# Nanobody substitutions against a HicB family antitoxin

Target, a type II toxin-antitoxin system HicB family antitoxin from Alphaproteobacteria: MADTHYEIRVTPLSQEDGGGYMAMVPDLDGCVSDGETPQEAVANAMDAIAQWLQARQEMGRAIPAPGSAARQQSHPRKPEKLAGG

Starting nanobody, numbered sequentially along the chain: EVQLVESGGGLVQAGGSLRLSCAASGFTIDGGIGYWYRQAPGKEREWVAAILVRGKALYADSVKGRFTISRDNSKNTVYLQMNSLKPEDTAVYYCNVFKRDRGGRARNYWGQGTQVTVSS

Structure prediction before any mutation:
Amino acid sequence: MADTHYEIRVTPLSQEDGGGYMAMVPDLDGCVSDGETPQEAVANAMDAIAQWLQARQEMGRAIPAPGSAARQQSHPRKPEKLAGG
Amino acid sequence: EVQLVESGGGLVQAGGSLRLSCAASGFTIDGGIGYWYRQAPGKEREWVAAILVRGKALYADSVKGRFTISRDNSKNTVYLQMNSLKPEDTAVYYCNVFKRDRGGRARNYWGQGTQVTVSS
């Protein structure tokens, strides 16, 4: 199971955006998914979190702590935005 | 054989434009999320853009307003239109598609990269 401590934000998508729901993970840059239902979007986001974290660990790099994006906002010189992998 | 192949990279002057293509074979990109990443020499790979299954596009702050991700399912291809290029955009650009297979298992497909060099 992906780390359940990361915030997942679920937002309905407009018809212009294709409908359904988007899920994004603010602490993990580029960690985003969608689905037809909120439940599907969250399930896809949990898979996306697991993939994101595994790729980071395979490169020997620290993973962001939950809530780190909010703390980082006061000093936005952090260009460490990586997803996929 | 399953592949993603990026093309369209090259040398361009600052302020110029390039269009990258990411063509898939051996699987369909329909139903997947498309991503572009880039990696400059000696730096970490960074996310650039995503296009969701249903068509929503998302961008890193550093490229918003200059880059546009798109997808053409009939050509099985993801695109990245890059305008107003800057020297800091110099990198190898990688395409990635995330998709569930018929068994519901998450699959991550990566291309091998295409070089973009922006001269000042």
């Amino acid at each position: 199971m992906a780390d359940t401590h990361y915030e997942i934000r679920v937002t309905p998508l407009s018809q212009e955006d294709g409908g359904g729901y988007m899920a994004m993970v603010p602490d993990l840059d580029g960690c985003v998914s969608d689905g037809e239902t909120p439940q599907e979007a969250v399930a896809n986001a949990m898979d996306a979190i697991a993939q994101w974290l595994q790729a980071r660990q395979e490169m020997g790099r620290a993973i962001p702590a939950p809530g780190s994006a909010a703390r980082q906002q006061s000093h936005p010189r952090k260009p460490e935005k990586l997803a996929g992998g | 054989e399953v592949q993603l192949v990026e093309s369209g990279g090259g040398l361009v002057q600052a302020g110029g434009s390039l269009r990258l293509s990411c063509a898939a074979s051996g699987f369909t990109i329909d139903g997947g999320i498309g991503y572009w990443y880039r990696q400059a020499p000696g730096k970490e790979r960074e996310w650039v853009a995503a296009i969701l299954v249903r068509g929503k596009a998302l961008y890193a702050d550093s490229v918003k307003g200059r880059f546009t991700i798109s997808r053409d399912n009939s050509k099985n291809t993801v695109y990245l239109q890059m305008n107003s290029l800057k020297p800091e955009d110099t990198a190898v650009y990688y395409c990635n598609v995330f998709k569930r297979d018929r068994g519901g298992r998450a699959r991550n497909y990566w291309g091998q990269g295409t070089q973009v060099t922006v001269s000042s």

Every structure and binding effect described here was predicted by computation, not measured.

## Round 1: L52→Y and L58→V

Both CDR2 leucines rested against target M22 and V32, and L52 also reached D34. With L52→Y and L58→V, the predicted interface was likely worse than that of the running best, the starting design. No reliable pose emerged. Reshaping this hydrophobic contact may have spoiled its fit, but neither substitution could be blamed alone.

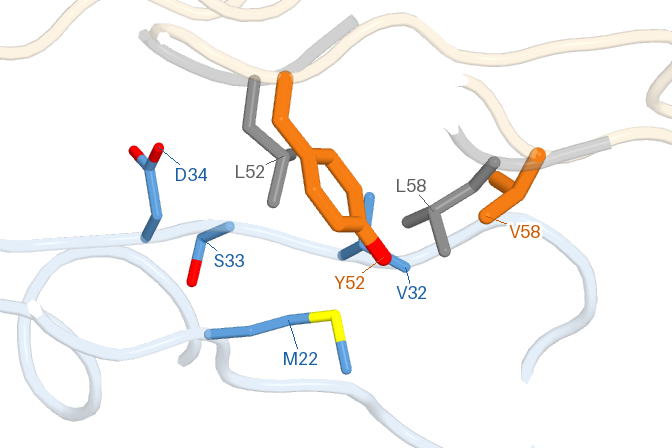
L52→Y and L58→V near target M22 and V32, with old side chains gray, new ones orange and target residues blue. Each close-up shows one of several predicted models, with close polar atoms joined by dashes; the discussion ignores those that don't recur across predictions.

## Round 2: K56→D and N108→S

CDR2's K56 touched target L13 and formed a salt bridge with D17, while CDR3's N108 grazed target Q51. The K56→D, N108→S variant was expected to be less able to bind and was dropped. Its placement was uncertain. Aspartate may have repelled target D17, though the paired substitutions left the cause open.

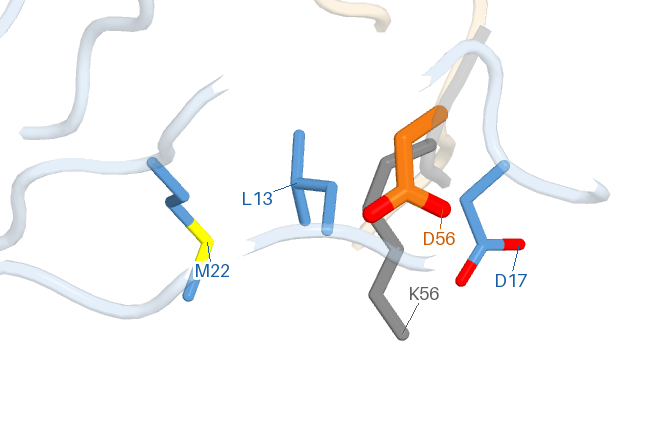
K56→D near target L13, D17 and M22.

## Round 3: Y35→T

In CDR1, Y35 hydrogen-bonded to the backbone of target V32. In the prediction, Y35→T looked neither better nor worse than the running best, so tyrosine stayed. Threonine made no lasting target contact, suggesting that the hydrogen bond was dispensable.

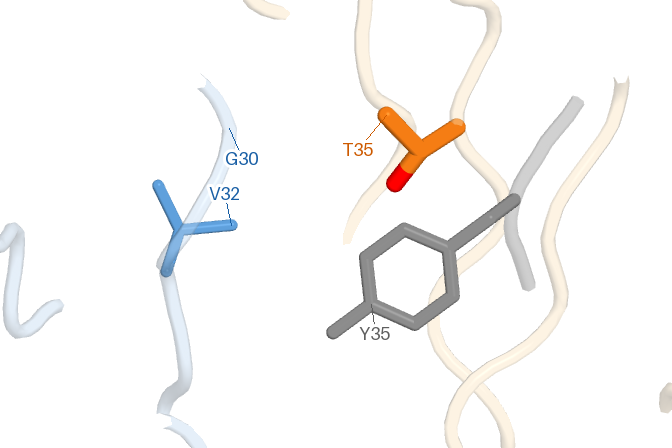
Y35→T near target G30 and V32.

## Round 4: L52→D

Binder L52 lay against target strand residues M22, V32 and D34. The binder with L52→D was predicted to underperform the running best by a wide margin and was discarded. It found no dependable pose, plausibly because it put a charge against hydrophobic side chains and beside the acidic D34.

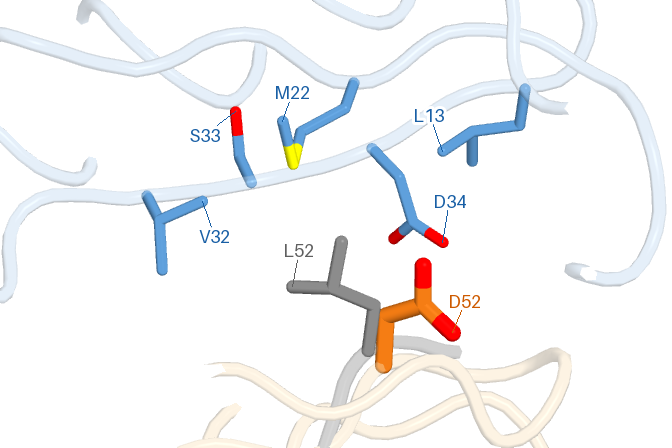
L52→D, overlaid on the earlier design's pose, near target M22, V32 and D34.

## Round 5: N108→S

Binder N108 only brushed Q51 on the target helix. Computed binding strength for N108→S seemed higher, making this the running best. Serine settled against Q51, perhaps because a shorter side chain fitted more closely. This also implicated K56→D in the loss in round 2.

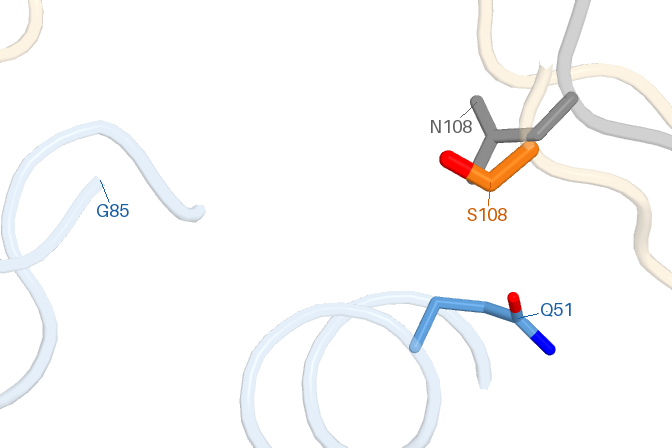
N108→S near target Q51.

## Round 6: I33→T and F98→R

CDR1's I33 contacted target S33, and CDR3's F98 covered target D47, A48 and Q51. With I33→T and F98→R, the modelled interface was likely better than that of the running best, and both were carried forward.

T33 just reached target V32, and R98 retained only Q51. Binder A106 gained a backbone hydrogen bond to Q51, while binder V53 stopped packing against target D34. The new bond may have helped, but neither substitution could be credited separately.

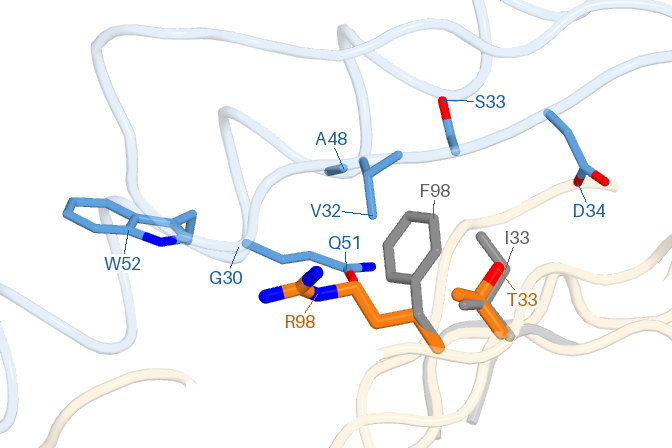
I33→T and F98→R near target V32, S33, A48 and Q51.

## Round 7: G55→Y

CDR2's G55 lay at the edge of contact with target D17. G55→Y was predicted to leave the binder far less able to bind, so glycine stayed. Tyrosine likewise only skimmed D17. Binder R54 gained target L13, but binder R45 lost target M59 and the A106 hydrogen bond disappeared. The loop may have needed glycine's backbone freedom.

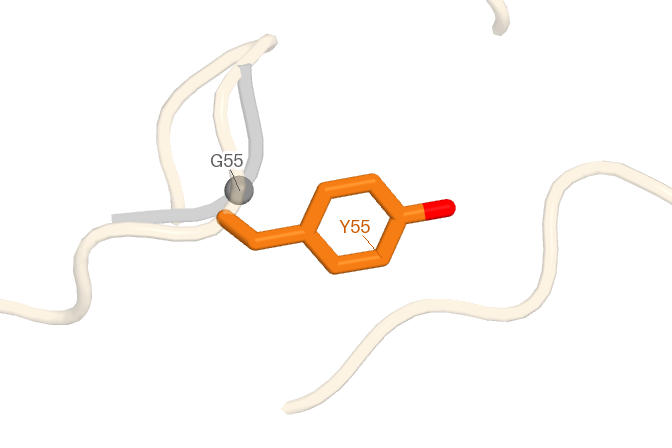
G55→Y, with no target residue near enough to draw.

## Round 8: R98→L

Binder R98 touched only target Q51. The R98→L variant looked like a far better binder in the prediction and became the running best.

Leucine lay across target D47, A48 and Q51. The pose shifted, and binder N96 and S108 both formed hydrogen bonds to Q51, while the A106 bond and binder L58's contact with target V32 were lost. A compact hydrophobic side chain probably suited the surface around A48 better than a long, charged one.

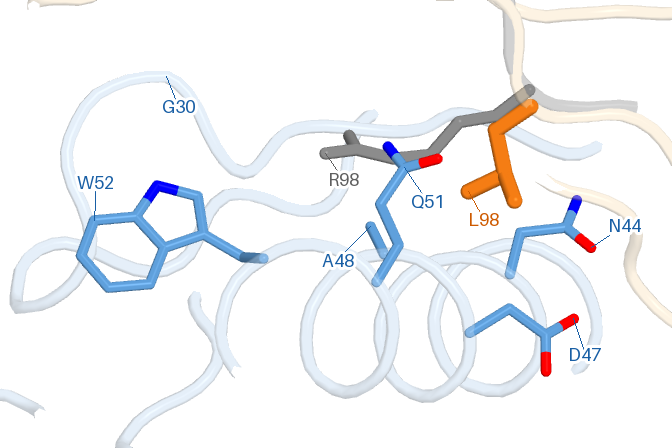
R98→L near target D47, A48 and Q51.

## Round 9: L58→F

Binder L58 now rested on target M22 alone. The binder with L58→F was expected to fall far short of the running best and was not kept. Phenylalanine reached both M22 and V32, but the pose moved, separating binder L52 from M22 and binder R54 from target E36. The ring probably crowded this patch.

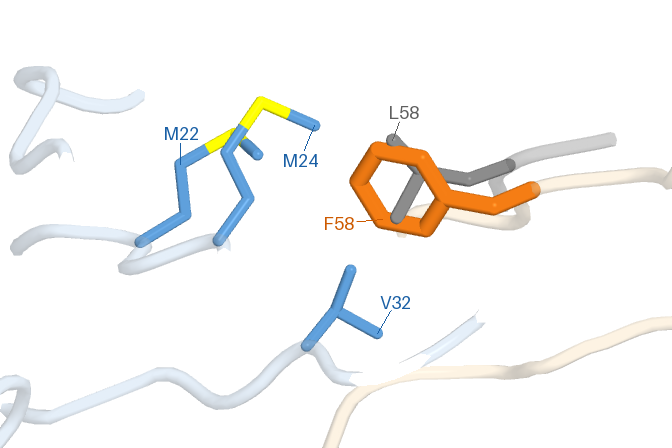
L58→F near target M22, M24 and V32.

## Round 10: R100→V

In CDR3, R100 made a hydrogen bond to target N44 and a salt bridge with D47. Predicted binding strength for R100→V seemed far lower, so arginine stayed. Valine scarcely reached either partner and could replace neither interaction, a likely cause. As the pose shifted, binder L98 lost D47 and S108 lost its hydrogen bond to target Q51.

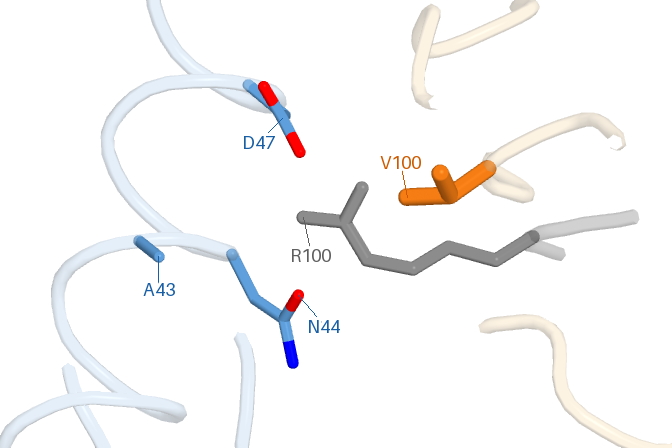
R100→V near target N44 and D47.

## Round 11: K56→F

Binder K56 lay along target L13, D17 and M22, with a salt bridge to D17. With K56→F, the computed interface was likely about equal to that of the running best, which was retained. Phenylalanine touched the same residues in a shifted pose. Either nonpolar packing offset the missing salt bridge, or that bridge contributed little.

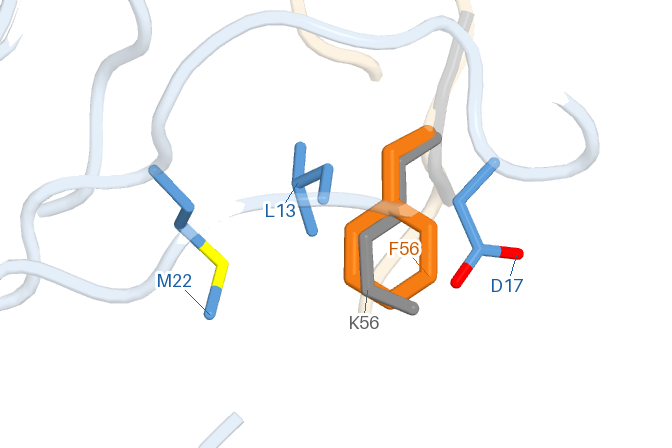
K56→F near target L13, D17 and M22.

## Round 12: L52→I

Binder L52 sat against target M22, V32, S33 and D34. L52→I was predicted to leave the binder less able to bind, so leucine stayed. Isoleucine kept those contacts and added target L13, while binder K56 lost L13 and R54 lost target E36. Despite other added contacts, branching nearer the backbone may have disturbed the fit of CDR2.

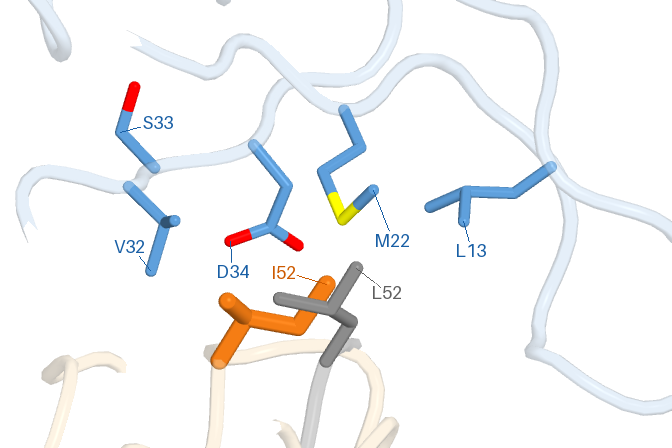
L52→I near target L13, M22, V32 and D34.

## Round 13: N96→S and S108→N

Binder N96 and S108 both hydrogen-bonded to target Q51. The N96→S, S108→N variant was modelled as a worse binder than the running best and was set aside. S96 had no stable target contact, and N108 touched Q51 without bonding. Binder R100 also lost its bond to target N44, and L98 lost D47. The weakened polar network probably mattered, though each substitution's share was unknown.

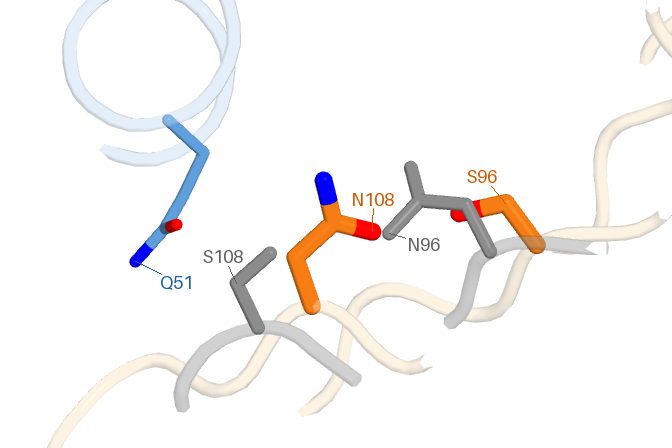
N96→S and S108→N near target Q51.

## Round 14: V53→R

CDR2's V53 hydrogen-bonded through its backbone to target D34. The binder with V53→R was predicted to underperform the running best, so valine stayed. Arginine preserved that bond, added a salt bridge with D34 and reached target N44, while binder R54 lost target G35. These contacts did not readily explain the decline.

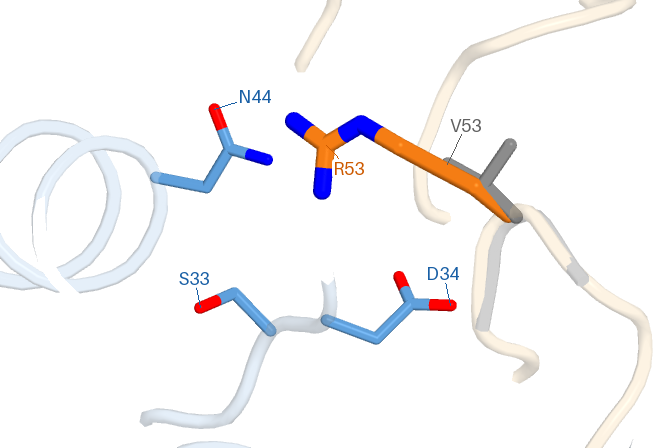
V53→R near target S33, D34 and N44.

## Round 15: Y35→K

Binder Y35 still bonded to the backbone of target V32. Modelled binding strength for Y35→K seemed lower, and the running best stood. Lysine bonded to the backbone of target G30 instead, and the pose moved. Binder R54 lost its salt bridge with target D34, N96 its bond to Q51, and L98 its contact with D47. Since threonine had been tolerated, lysine's charge or reach was the likelier problem.

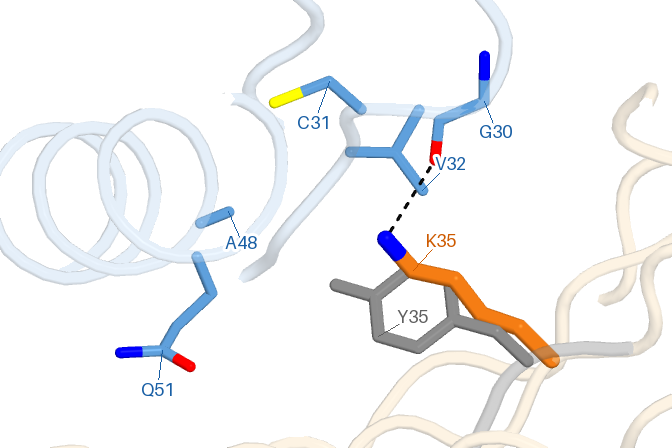
Y35→K near target G30 and V32.

## Round 16: T33→V and A57→G

Binder T33 lightly touched target V32, and CDR2's A57 had no consistent target contact. With T33→V and A57→G, the predicted interface was likely on a par with that of the running best, and neither was adopted. V33 skimmed target V32, S33 and D34, while G57 stayed out of contact. Both positions appeared peripheral.

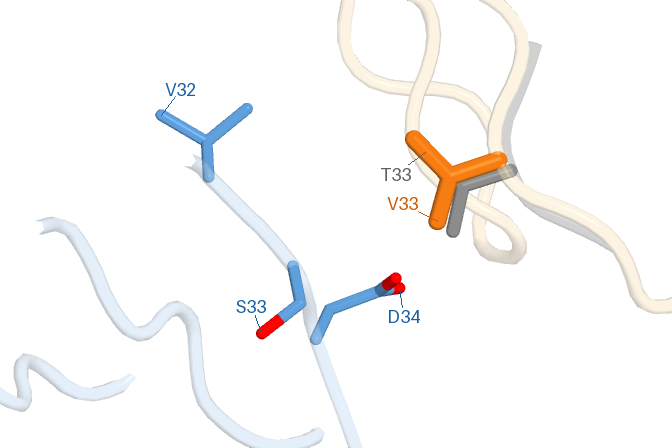
T33→V near target V32, S33 and D34.

## Round 17: A50→Q and L52→K

In CDR2, A50 grazed target V32, and L52 covered target M22 and V32 through D34. The A50→Q, L52→K variant was expected to be far less able to bind and was discarded. No convincing pose was found. Longer polar side chains probably suited the hydrophobic patch poorly, though their effects were not separated.

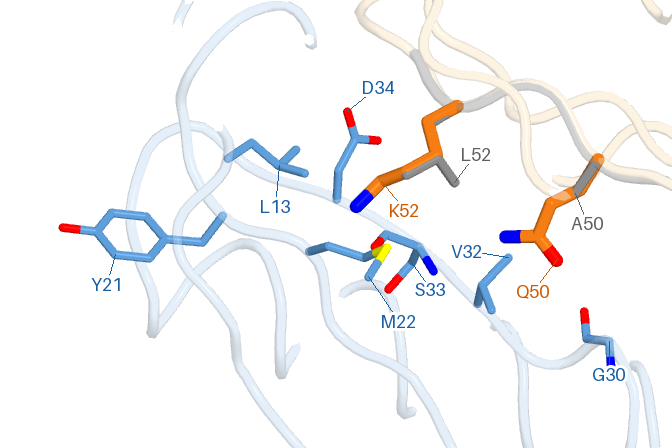
A50→Q and L52→K, overlaid on the earlier design's pose, near target M22, V32 and D34.

## Round 18: S108→F

Binder S108 nestled against target Q51 and hydrogen-bonded to it. In the prediction, S108→F looked like a worse binder than the running best, so serine stayed. Phenylalanine spread over target D47, A50 and Q51 in a shifted pose, and binder L98 lost Q51. The extra surface apparently did not repay the lost hydrogen bond and packing.

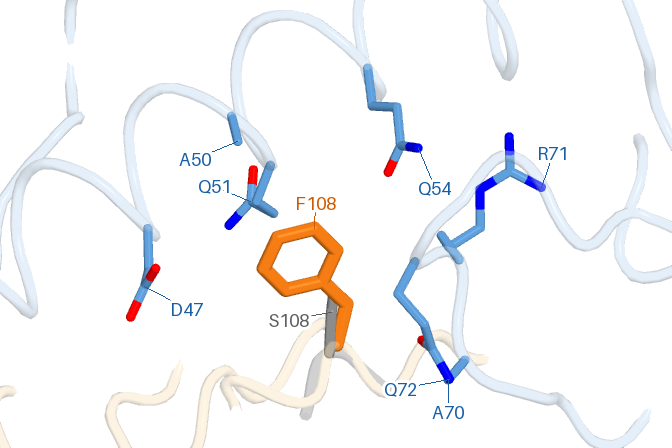
S108→F near target D47, A50 and Q51, with the old binder overlaid on the new pose.

## The final design

The best design came from round 8 and differed from the start by I33→T, F98→L and N108→S. It was predicted to bind far better than the start, with a confidently modelled interface.

Final sequence: EVQLVESGGGLVQAGGSLRLSCAASGFTIDGGTGYWYRQAPGKEREWVAAILVRGKALYADSVKGRFTISRDNSKNTVYLQMNSLKPEDTAVYYCNVLKRDRGGRARSYWGQGTQVTVSS

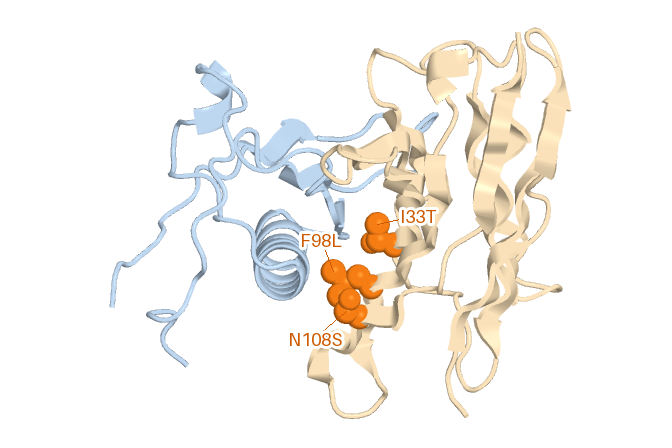
The final complex, with the target pale blue, the binder pale orange and side chains changed from the start as orange spheres.

## What this target wants from a binder

On the target's strands, the predictions favored leucines at binder positions 52 and 58, against the hydrophobic M22 and V32 patch. Every variant altering either fared worse, even with isoleucine at 52. Nearby, binder V53 and R54 held target D34 through backbone hydrogen bonds, and R54 added a salt bridge. Glycine was preferred to tyrosine at 55, and position 56 accepted lysine or phenylalanine against target L13, D17 and M22.

On the target's helix, the predictions favored a compact hydrophobic L98 over D47, A48 and Q51, and the long, positively charged R100 reaching N44 and D47. They also favored small polar partners for Q51, supplied by binder N96 and S108.

The predictions argued against charge at binder position 52, aromatic bulk at 58 or 108, lysine at 35, arginine at 53 and probably an acid at 56. Extra contacts alone were a poor guide, since several substitutions added them while displacing their neighbors' interactions.